Interviewer: The site centres on the serine that carries the phosphopantetheine arm of acyl carrier protein, here from Thermus thermophilus. The target reads: MTEQEIFEKVKAVIADKLQVEPEKVTLEARFIEDLGADSLDTVELIMGLEDEFGLEISDEEAEKIRTVKDAVEYIKAKLG

The starting binder is an antibody Fv: VH: EVQLVQSGAEVKKPGSSVKVSCKASGGTFSRQPYSWVRQAPGQGLEWMGVIIHIFGTANYAQKFQGRVTITADESTSTAYMELSSLRSEDTAVYYCARLDVVSRALAYWGQGTLVTVSS VL: NFMLTQPHSVSESPGKTVTISCTRSSGSIGSQYVQWYQQRPGSAPTTVIYEDNKRPSGVPDRFSGSIDSSSNSASLTISGLKTEDEADYYCQSYDRSVKSLVFGGGTKLTVL

Computed backbone of the complex, before any changes:
């Protein structure tokens, strides 16, 4: 799966879970500060990413996923 | 099957604090957040707050902001609620419950802990 | 900040159908899921409906939930009432503006 394909899937999950316009979901966007997530939304987002990619994300790993880029890079490393 | 087992009933004086525990049985402490709800005698359910333990953050109902602290210890699979500056109006049954982040439902409830505040 | 309003009490005879309403004061009822809890005297609440209309395992299909956008309300409907259904019922939703769960005031169901 290419990085672009990962980004598009991550963007779809984020837009769905946070109810934001897809164009706001840039690689640099921070879930809380830029996309309006609260901590409950972030847990829901992490679980949505696990479901989308068939991954298990540890609590320690999840704590480090704070931007769209963090999510894409994590998933790329796990699938790669 | 997951069960939430709470600490026993407590009798407290006004001005003191209480800390109620909520232990998850059945193995693993869920990633799902843990919430606290209270119910005064003859009254309805009142949401107090939630601990999102994987991020170490909590949200509190405005009414309890400044008096309530909700925490979790993953190593013991236990959530805690501490309420300070107790008043007689704080006499209630305190419930812990696991919050499902998709539905925002309280899916599993503890048995409740009666806290009585009297002089 | 919204409130959820329920009738204080409802009553109906065994075998009949009752509907308990839950009206949201501001914003759309459909913007966030609605849950329903049953609480028998002396017991902790248990979930009878989640995500508007879904039943947890073990909840009889005579319990159903619905959303009515025109009245901005949710409803719990219990058909084929049994004496064991006598309990307090609470609706609950989520208020994103204050990051809080919101409960309705509760409805006492009496089966006579």
């Amino acid at each position: 799966m290419t990085e672009q394909e990962i980004f598009e899937k991550v963007k779809a999950v984020i837009a769905d879970k946070l109810q934001v316009e897809p164009e706001k979901v840039t690689l640099e966007a921070r879930f809380i500060e830029d996309l309006g997530a609260d901590s409950l939304d972030t847990v829901e987002l992490i679980m949505g990413l696990e479901d989308e990619f068939g991954l298990e994300i540890s609590d320690e790993e999840a704590e480090k996923i704070r931007t769209v880029k963090d999510a894409v890079e994590y998933i790329k490393a796990k699938l790669g | 099957e997951v069960q939430l087992v709470q600490s026993g009933a407590e009798v407290k004086k006004p001005g003191s604090s209480v800390k109620v525990s909520c232990k998850a049985s059945g193995g693993t402490f869920s990633r799902q957040p843990y919430s606290w709800v209270r119910q005064a005698p003859g009254q309805g359910l009142e949401w107090m707050g939630v601990i999102i333990h994987i991020f170490g953050t909590a949200n509190y109902a405005q009414k309890f902001q400044g008096r309530v602290t909700i925490t979790a210890d993953e190593s013991t699979s236990t959530a805690y609620m501490e309420l300070s500056s107790l008043r007689s109006e704080d006499t209630a049954v305190y419930y812990c419950a696991r919050l499902d982040v998709v539905s925002r439902a309280l899916a599993y409830w503890g048995q409740g802990t009666l806290v009585t505040v009297s002089s | 900040n919204f409130m959820l309003t329920q009738p204080h009490s409802v009553s109906e005879s065994p075998g009949k159908t009752v509907t308990i309403s839950c009206t949201r004061s501001s914003g759309s009822i459909g913007s966030q899921y609605v849950q329903w809890y049953q609480q028998r005297p002396g017991s902790a609440p248990t979930t009878v409906i989640y995500e508007d209309n879904k039943r947890p395992s073990g909840v009889p299909d005579r319990f159903s939930g619905s959303i009515d956008s025109s009245s901005n309300s949710a409803s719990l409907t219990i058909s084929g009432l049994k004496t064991e259904d006598e309990a307090d019922y609470y609706c609950q939703s989520y208020d994103r503006s204050v990051k809080s769960l919101v409960f309705g005031g509760g409805t006492k169901l009496t089966v006579l």

How do they meet?

Designer: Every structure and binding outcome here is computed, and none is measured. Numbering runs sequentially along each chain; binder residues carry VH or VL, and unprefixed residues are the target's. The antibody covers that serine, S39, and the hydrophobic L40 and V43 on the same helix, with the acidic D38, D41, E44, E50 and D59 around them. Each step is compared with the reference, the best design so far.

Interviewer: Should VH Q32F, in CDR-H1, be considered a gain-of-binding variant?

Designer: No, it is predicted to be neutral, so the reference stays. The glutamine only grazes M47, and the phenylalanine finds no lasting partner, so the added hydrophobic surface seems to go unused.

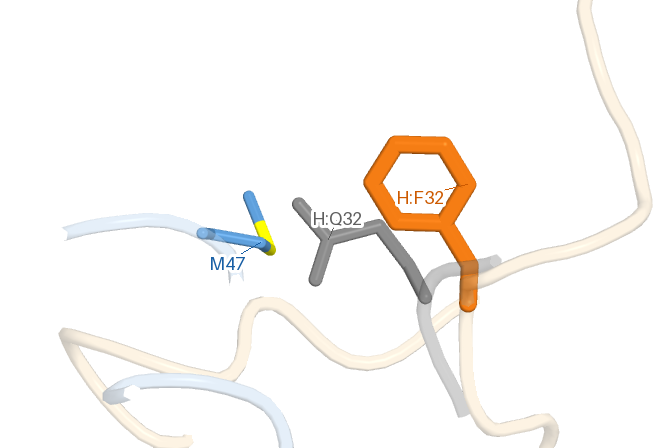
VH Q32F near target M47, with the old side chain gray, the new one orange and target residues blue. The close-ups each come from a single predicted structure, whose polar contacts are dashed; some don't hold up in repeat predictions, and the text doesn't count them.

Interviewer: Do VH V101N in CDR-H3 and VL K99W in CDR-L3 make a better binder?

Designer: No, a worse one by prediction. The asparagine lies against V43 and E44 as the valine does, while the tryptophan keeps the lysine's contact with D38 and adds I32. VH R104 loses its salt bridge to E44. A polar amide may suit V43 poorly, but this step cannot separate the changes.

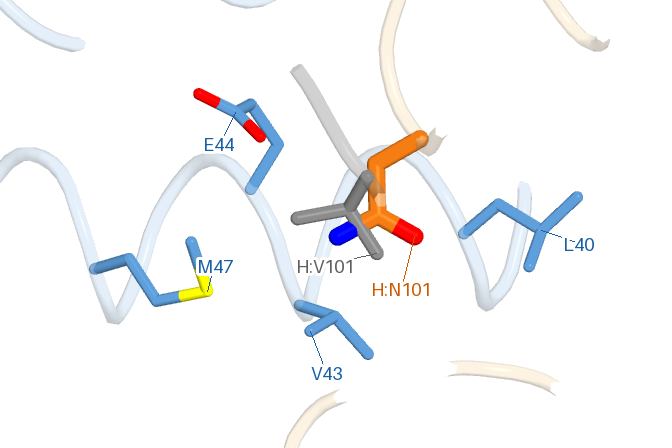
VH V101N with target L40, V43, E44 and M47.

Interviewer: True or false: VH I52N in CDR-H2, with VL Q32G in CDR-L1, binds about as well as the reference?

Designer: False; predicted binding is worse. The isoleucine rests on S39 and L40, whereas the asparagine hydrogen-bonds to T42 and the S39 backbone but leaves L40. VL position 32 has no steady contact either way. The new bonds may not repay the lost hydrophobic packing, though the glycine could also matter.

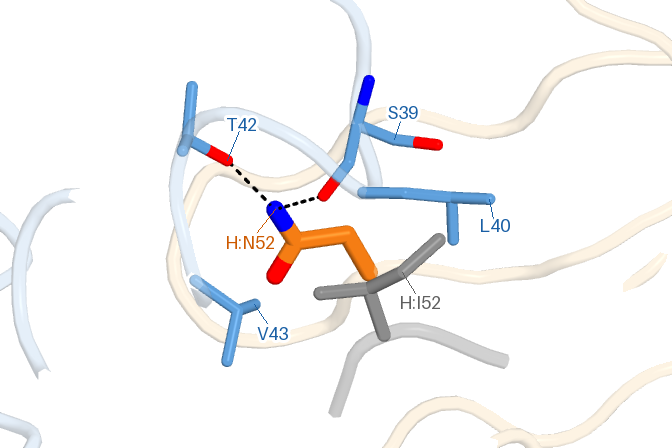
VH I52N with target S39, L40, T42 and V43.

Interviewer: Is VH I54N with VH F55Q, both in CDR-H2, a gain?

Designer: No, it is expected to lose binding. The amides hydrogen-bond to D59 and T42 respectively, but both positions leave V43, and the ring's contact with E63 disappears. This patch seems to prefer nonpolar cover.

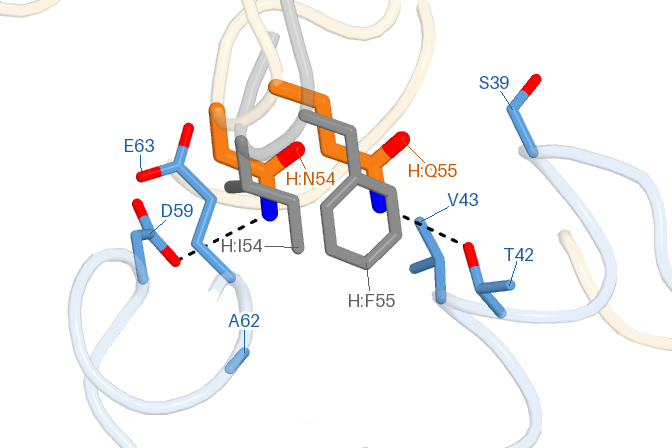
VH I54N and VH F55Q with target T42, V43, D59 and E63.

Interviewer: Does VH V101N alone improve the binder?

Designer: No, it is predicted to be far worse. The valine sits against V43 and E44, but the variant cannot be placed reliably, so its contacts are unknown. Burying an amide there is plausibly costly, and VL K99W may soften that cost in the earlier pair.

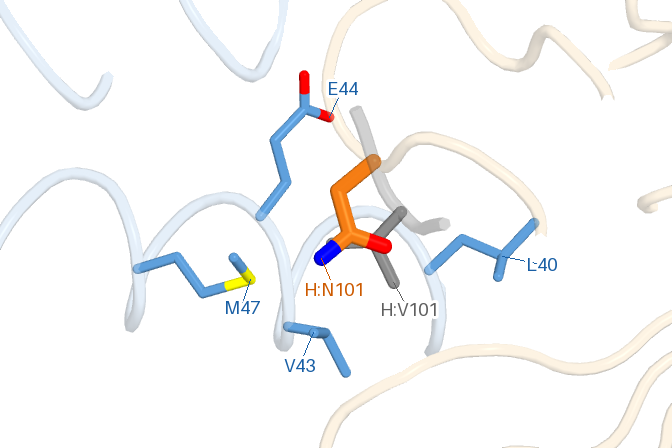
VH V101N with target L40, V43, E44 and M47.

Interviewer: Suppose I claim that VH I54L with VL K99E roughly matches the reference.

Designer: True, predicted binding is about equal, and neither change is kept. The leucine stays against D59 and trades V43 for A62, preserving hydrophobic contact. The glutamate touches D38 as the lysine does, but brings like charges together. Each effect could be small, or they could cancel.

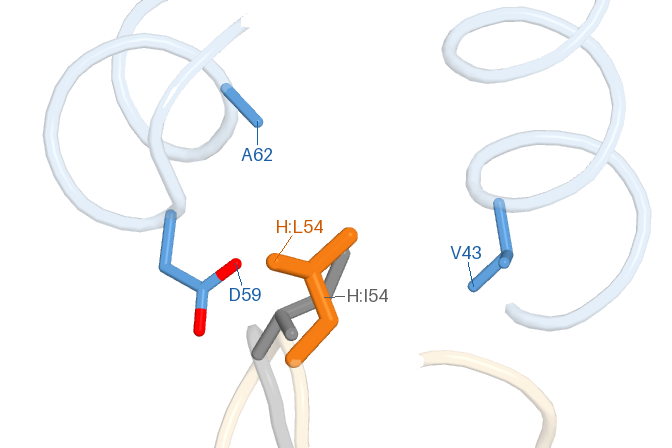
VH I54L with target V43, D59 and A62.

Interviewer: Does VH R31H in CDR-H1, with VH N59M in CDR-H2, count as a gain?

Designer: No, the prediction is a probable loss. The histidine keeps the hydrogen bond to the I57 backbone, but the arginine's salt bridges to E50 and D59 become hydrogen bonds. The methionine settles on L40, which the asparagine only brushes. Losing the positive charge may outweigh that packing.

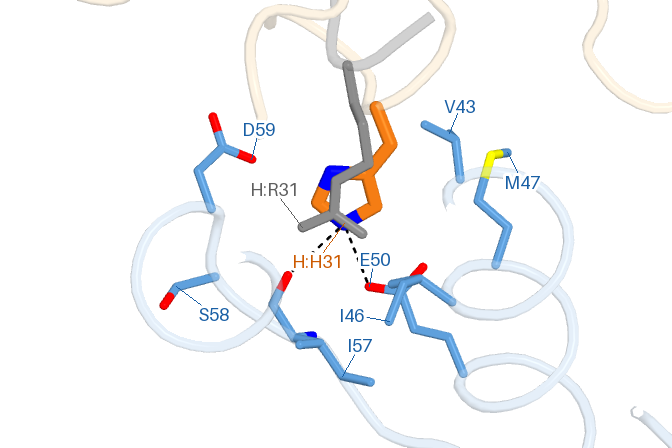
VH R31H with target M47, E50, I57 and D59.

Interviewer: Do VH V102Q in CDR-H3 and VL R96Y in CDR-L3 make it better?

Designer: No, modelled binding is worse. VH position 102 hardly reaches E44 with either residue. The tyrosine touches and hydrogen-bonds to D41, but cannot replace the arginine's salt bridge, which may explain the pair's loss.

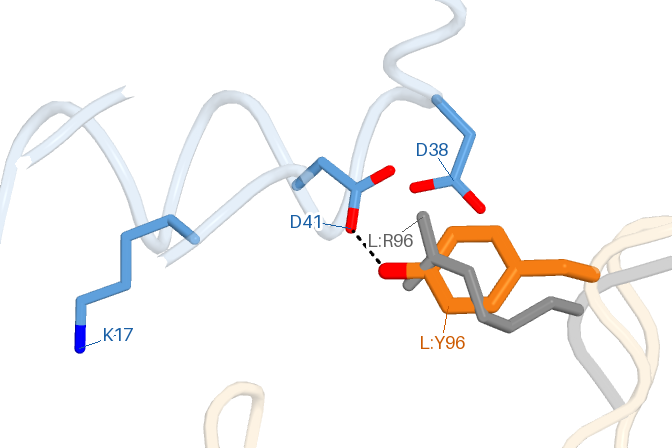
VL R96Y with target K17, D38 and D41.

Interviewer: True or false: VH R31K with VH I54L binds about like the reference?

Designer: False; it is predicted to bind better and becomes the reference. The lysine leaves V43 but keeps the salt bridges to E50 and D59 and the bond to the I57 backbone. The leucine again swaps V43 for A62, and VH S30 gains a hydrogen bond to D59. Similar chemistry in new shapes may fit better, though neither change is isolated here.

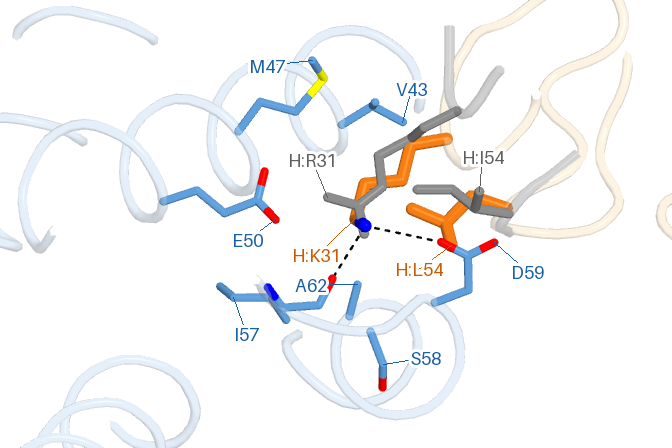
VH R31K and VH I54L with target V43, E50, I57, D59 and A62.

Interviewer: Should VH I52L with VL K99E be called a gain?

Designer: No, computed binding falls. The leucine touches S39 and L40 just as the isoleucine does. The glutamate, close to the like-charged D38, adds hydrogen bonds to S39. VH S30 and VH K31 lose their bonds to D59, although the latter gains packing elsewhere. These contacts do not clearly explain the loss.

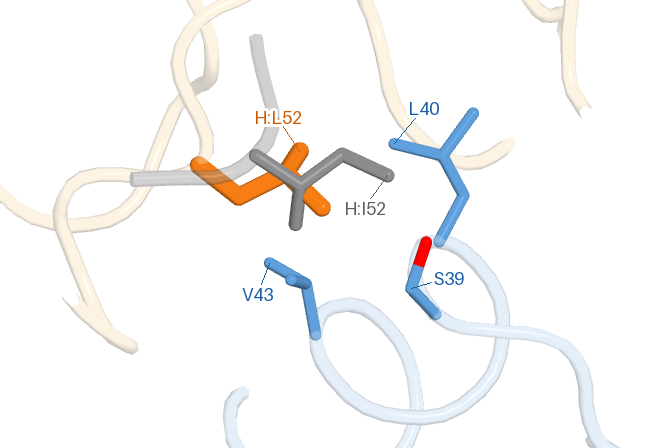
VH I52L with target S39, L40 and V43.

Interviewer: Does VH V102S make a better binder?

Designer: No, it is predicted to be no different, and the reference stands. In this reference the valine leans on E44, while the smaller serine scarcely reaches it, suggesting that this contact contributes little.

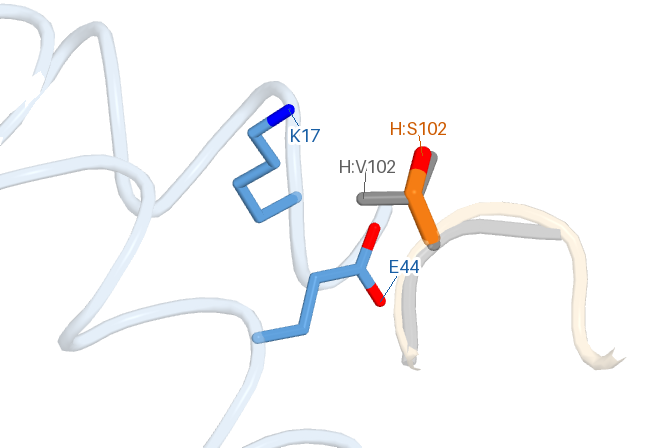
VH V102S with target K17 and E44.

Interviewer: My claim is that VH F55E with VH V102K binds about as well as the reference. True?

Designer: False; it is predicted to bind far worse. The phenylalanine spans T42, V43, E63 and R66, and the glutamate abandons them all for S39. The lysine keeps the valine's contact with E44. Replacing a broad ring with a negative charge near an acidic surface is the likelier cause, though the changes come together.

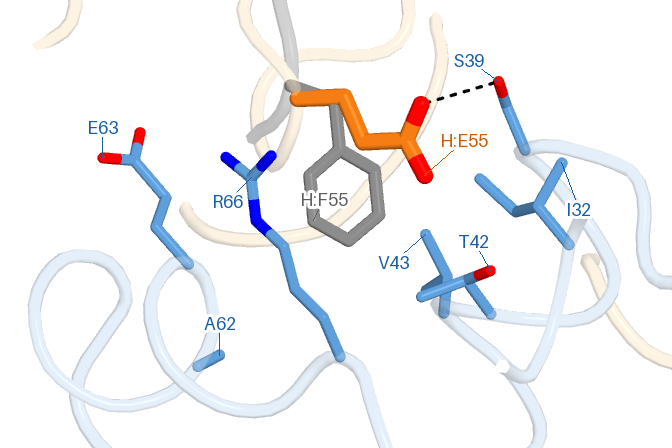
VH F55E with target S39, T42, V43, E63 and R66.

Interviewer: Is VH I52L with VL R96K a gain-of-binding variant?

Designer: No, it loses predicted binding. The leucine retains S39 and L40, and the lysine keeps the D41 salt bridge while adding one to D38 and a hydrogen bond to the G36 backbone. VH S30 and VH K31 again lose their bonds to D59. Both pairs containing VH I52L fare worse, so the isoleucine's branching may matter.

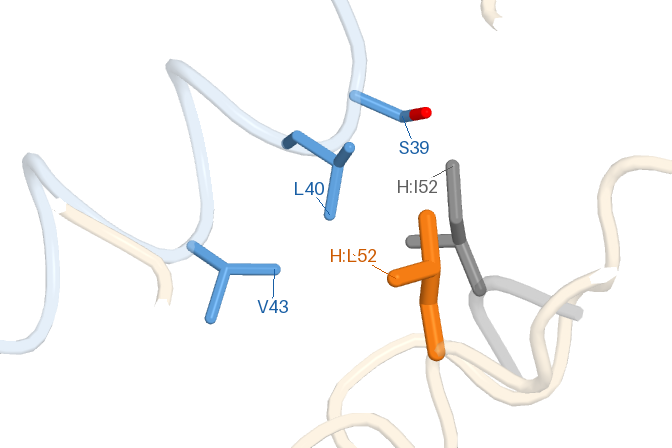
VH I52L with target S39, L40 and V43.

Interviewer: Do VH V102S and VL K99E together improve the binder?

Designer: Yes, they are predicted to, and both join the reference. The serine eases away from E44, and the glutamate hydrogen-bonds to S39 while remaining beside D38. VH K31 gives up its D59 salt bridge but gains packing on M47 and E50, and VH Q32 settles against M47. Since the serine alone is neutral, the glutamate appears to help in this combination despite the neighbouring negative charge.

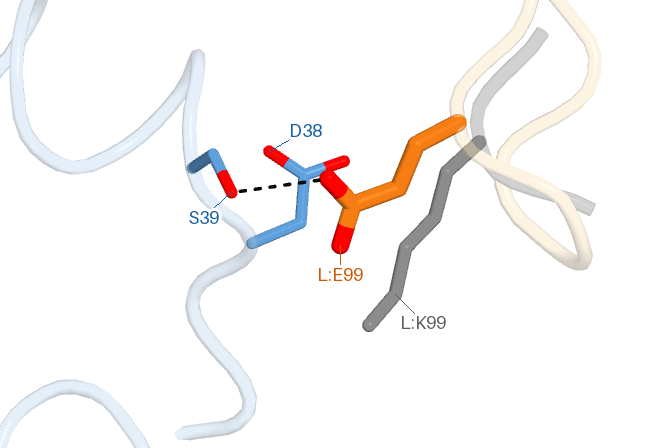
VL K99E with target D38 and S39.

Interviewer: True or false: VL R96K alone leaves binding about equal?

Designer: False; predicted binding is slightly better, and the change is carried forward. In this reference the arginine already pairs with D38 and D41. The lysine keeps both salt bridges and drops a hydrogen bond to the G36 backbone, so the contacts leave the small gain unexplained.

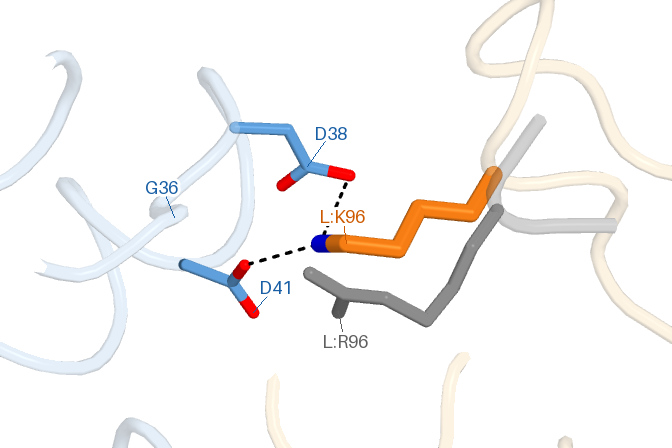
VL R96K with target G36, D38 and D41.

Interviewer: Does VH F55M, with VH L99Y in CDR-H3, gain binding?

Designer: No, a loss is predicted. The phenylalanine covers T42, V43, A62 and E63, while the methionine reaches only T42. The tyrosine rests on L40 as the leucine does. Hydrophobicity without the ring's breadth may be insufficient, though the tyrosine could share the blame.

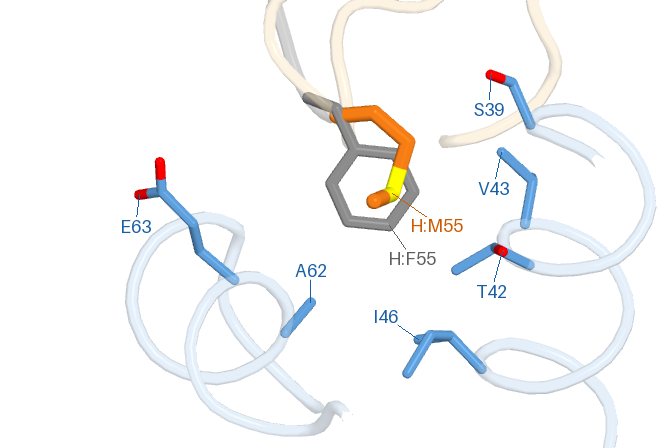
VH F55M with target T42, V43, A62 and E63.

Interviewer: Does returning to arginine with VH K31R make a better binder?

Designer: No, a far worse one by prediction. The arginine keeps the E50 salt bridge and the I57 backbone bond, but lacks the lysine's packing against I46, M47 and E50. VH L54 also loses I46 and A62, and VH F55 loses A62. With charge unchanged, the bulkier tip seems to disturb the fit in this background.

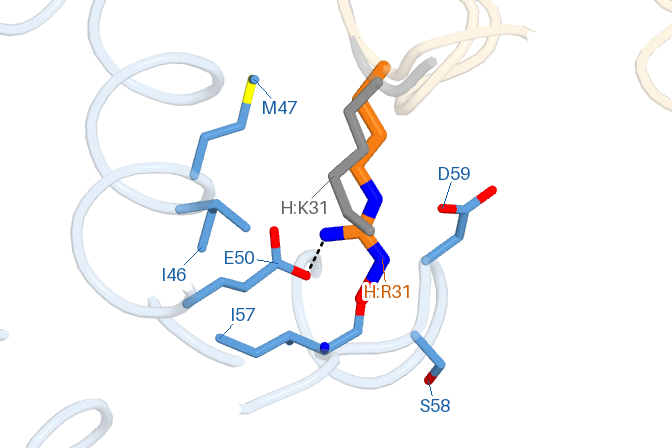
VH K31R with target I46, M47, E50 and I57.

Interviewer: Which design is best overall?

Designer: The one carrying VH R31K, VH I54L, VH V102S, VL R96K and VL K99E. It is predicted to bind far better than the start, with a confidently modelled interface: VH: EVQLVQSGAEVKKPGSSVKVSCKASGGTFSKQPYSWVRQAPGQGLEWMGVIIHLFGTANYAQKFQGRVTITADESTSTAYMELSSLRSEDTAVYYCARLDVSSRALAYWGQGTLVTVSS VL: NFMLTQPHSVSESPGKTVTISCTRSSGSIGSQYVQWYQQRPGSAPTTVIYEDNKRPSGVPDRFSGSIDSSSNSASLTISGLKTEDEADYYCQSYDKSVESLVFGGGTKLTVL

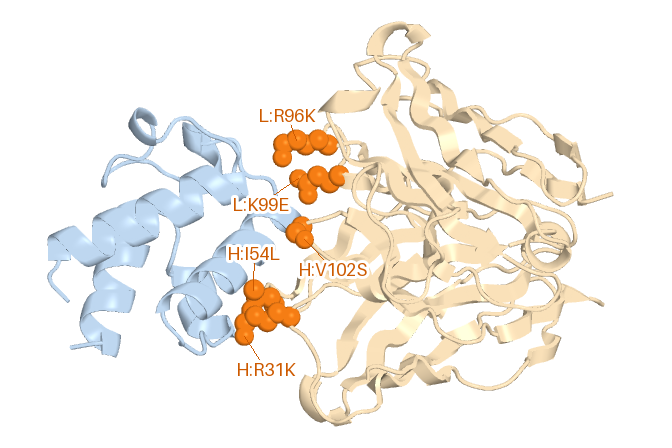
The final complex, with the target pale blue, the binder pale orange and side chains that differ from the start as orange spheres.

Interviewer: What does this target want from a binder?

Designer: The predictions favor a hydrophobic centre with closely matched shapes: isoleucine at VH 52 on L40, leucine at VH 54 against V43, I46 and A62, phenylalanine at VH 55 spanning T42 and V43 to E63, and valine at VH 101 against V43 and E44. VH L99 and VL Y94 add cover over L40.

On the acidic rim they favor positive charge, with lysine at VH 31 for E50 and at VL 96 for D38 and D41. VH R104, never varied, pairs with D38, D41 and E44. Glutamate at VL 99 is an exception, bonding to S39, but it shows a gain only alongside serine at VH 102.

They argue against polar or charged replacements in the centre and, from paired changes, against removing the positive charges at VH 31 and VL 96. Even conservative swaps need care, since variants with leucine at VH 52, or with arginine restored at VH 31, lose predicted binding.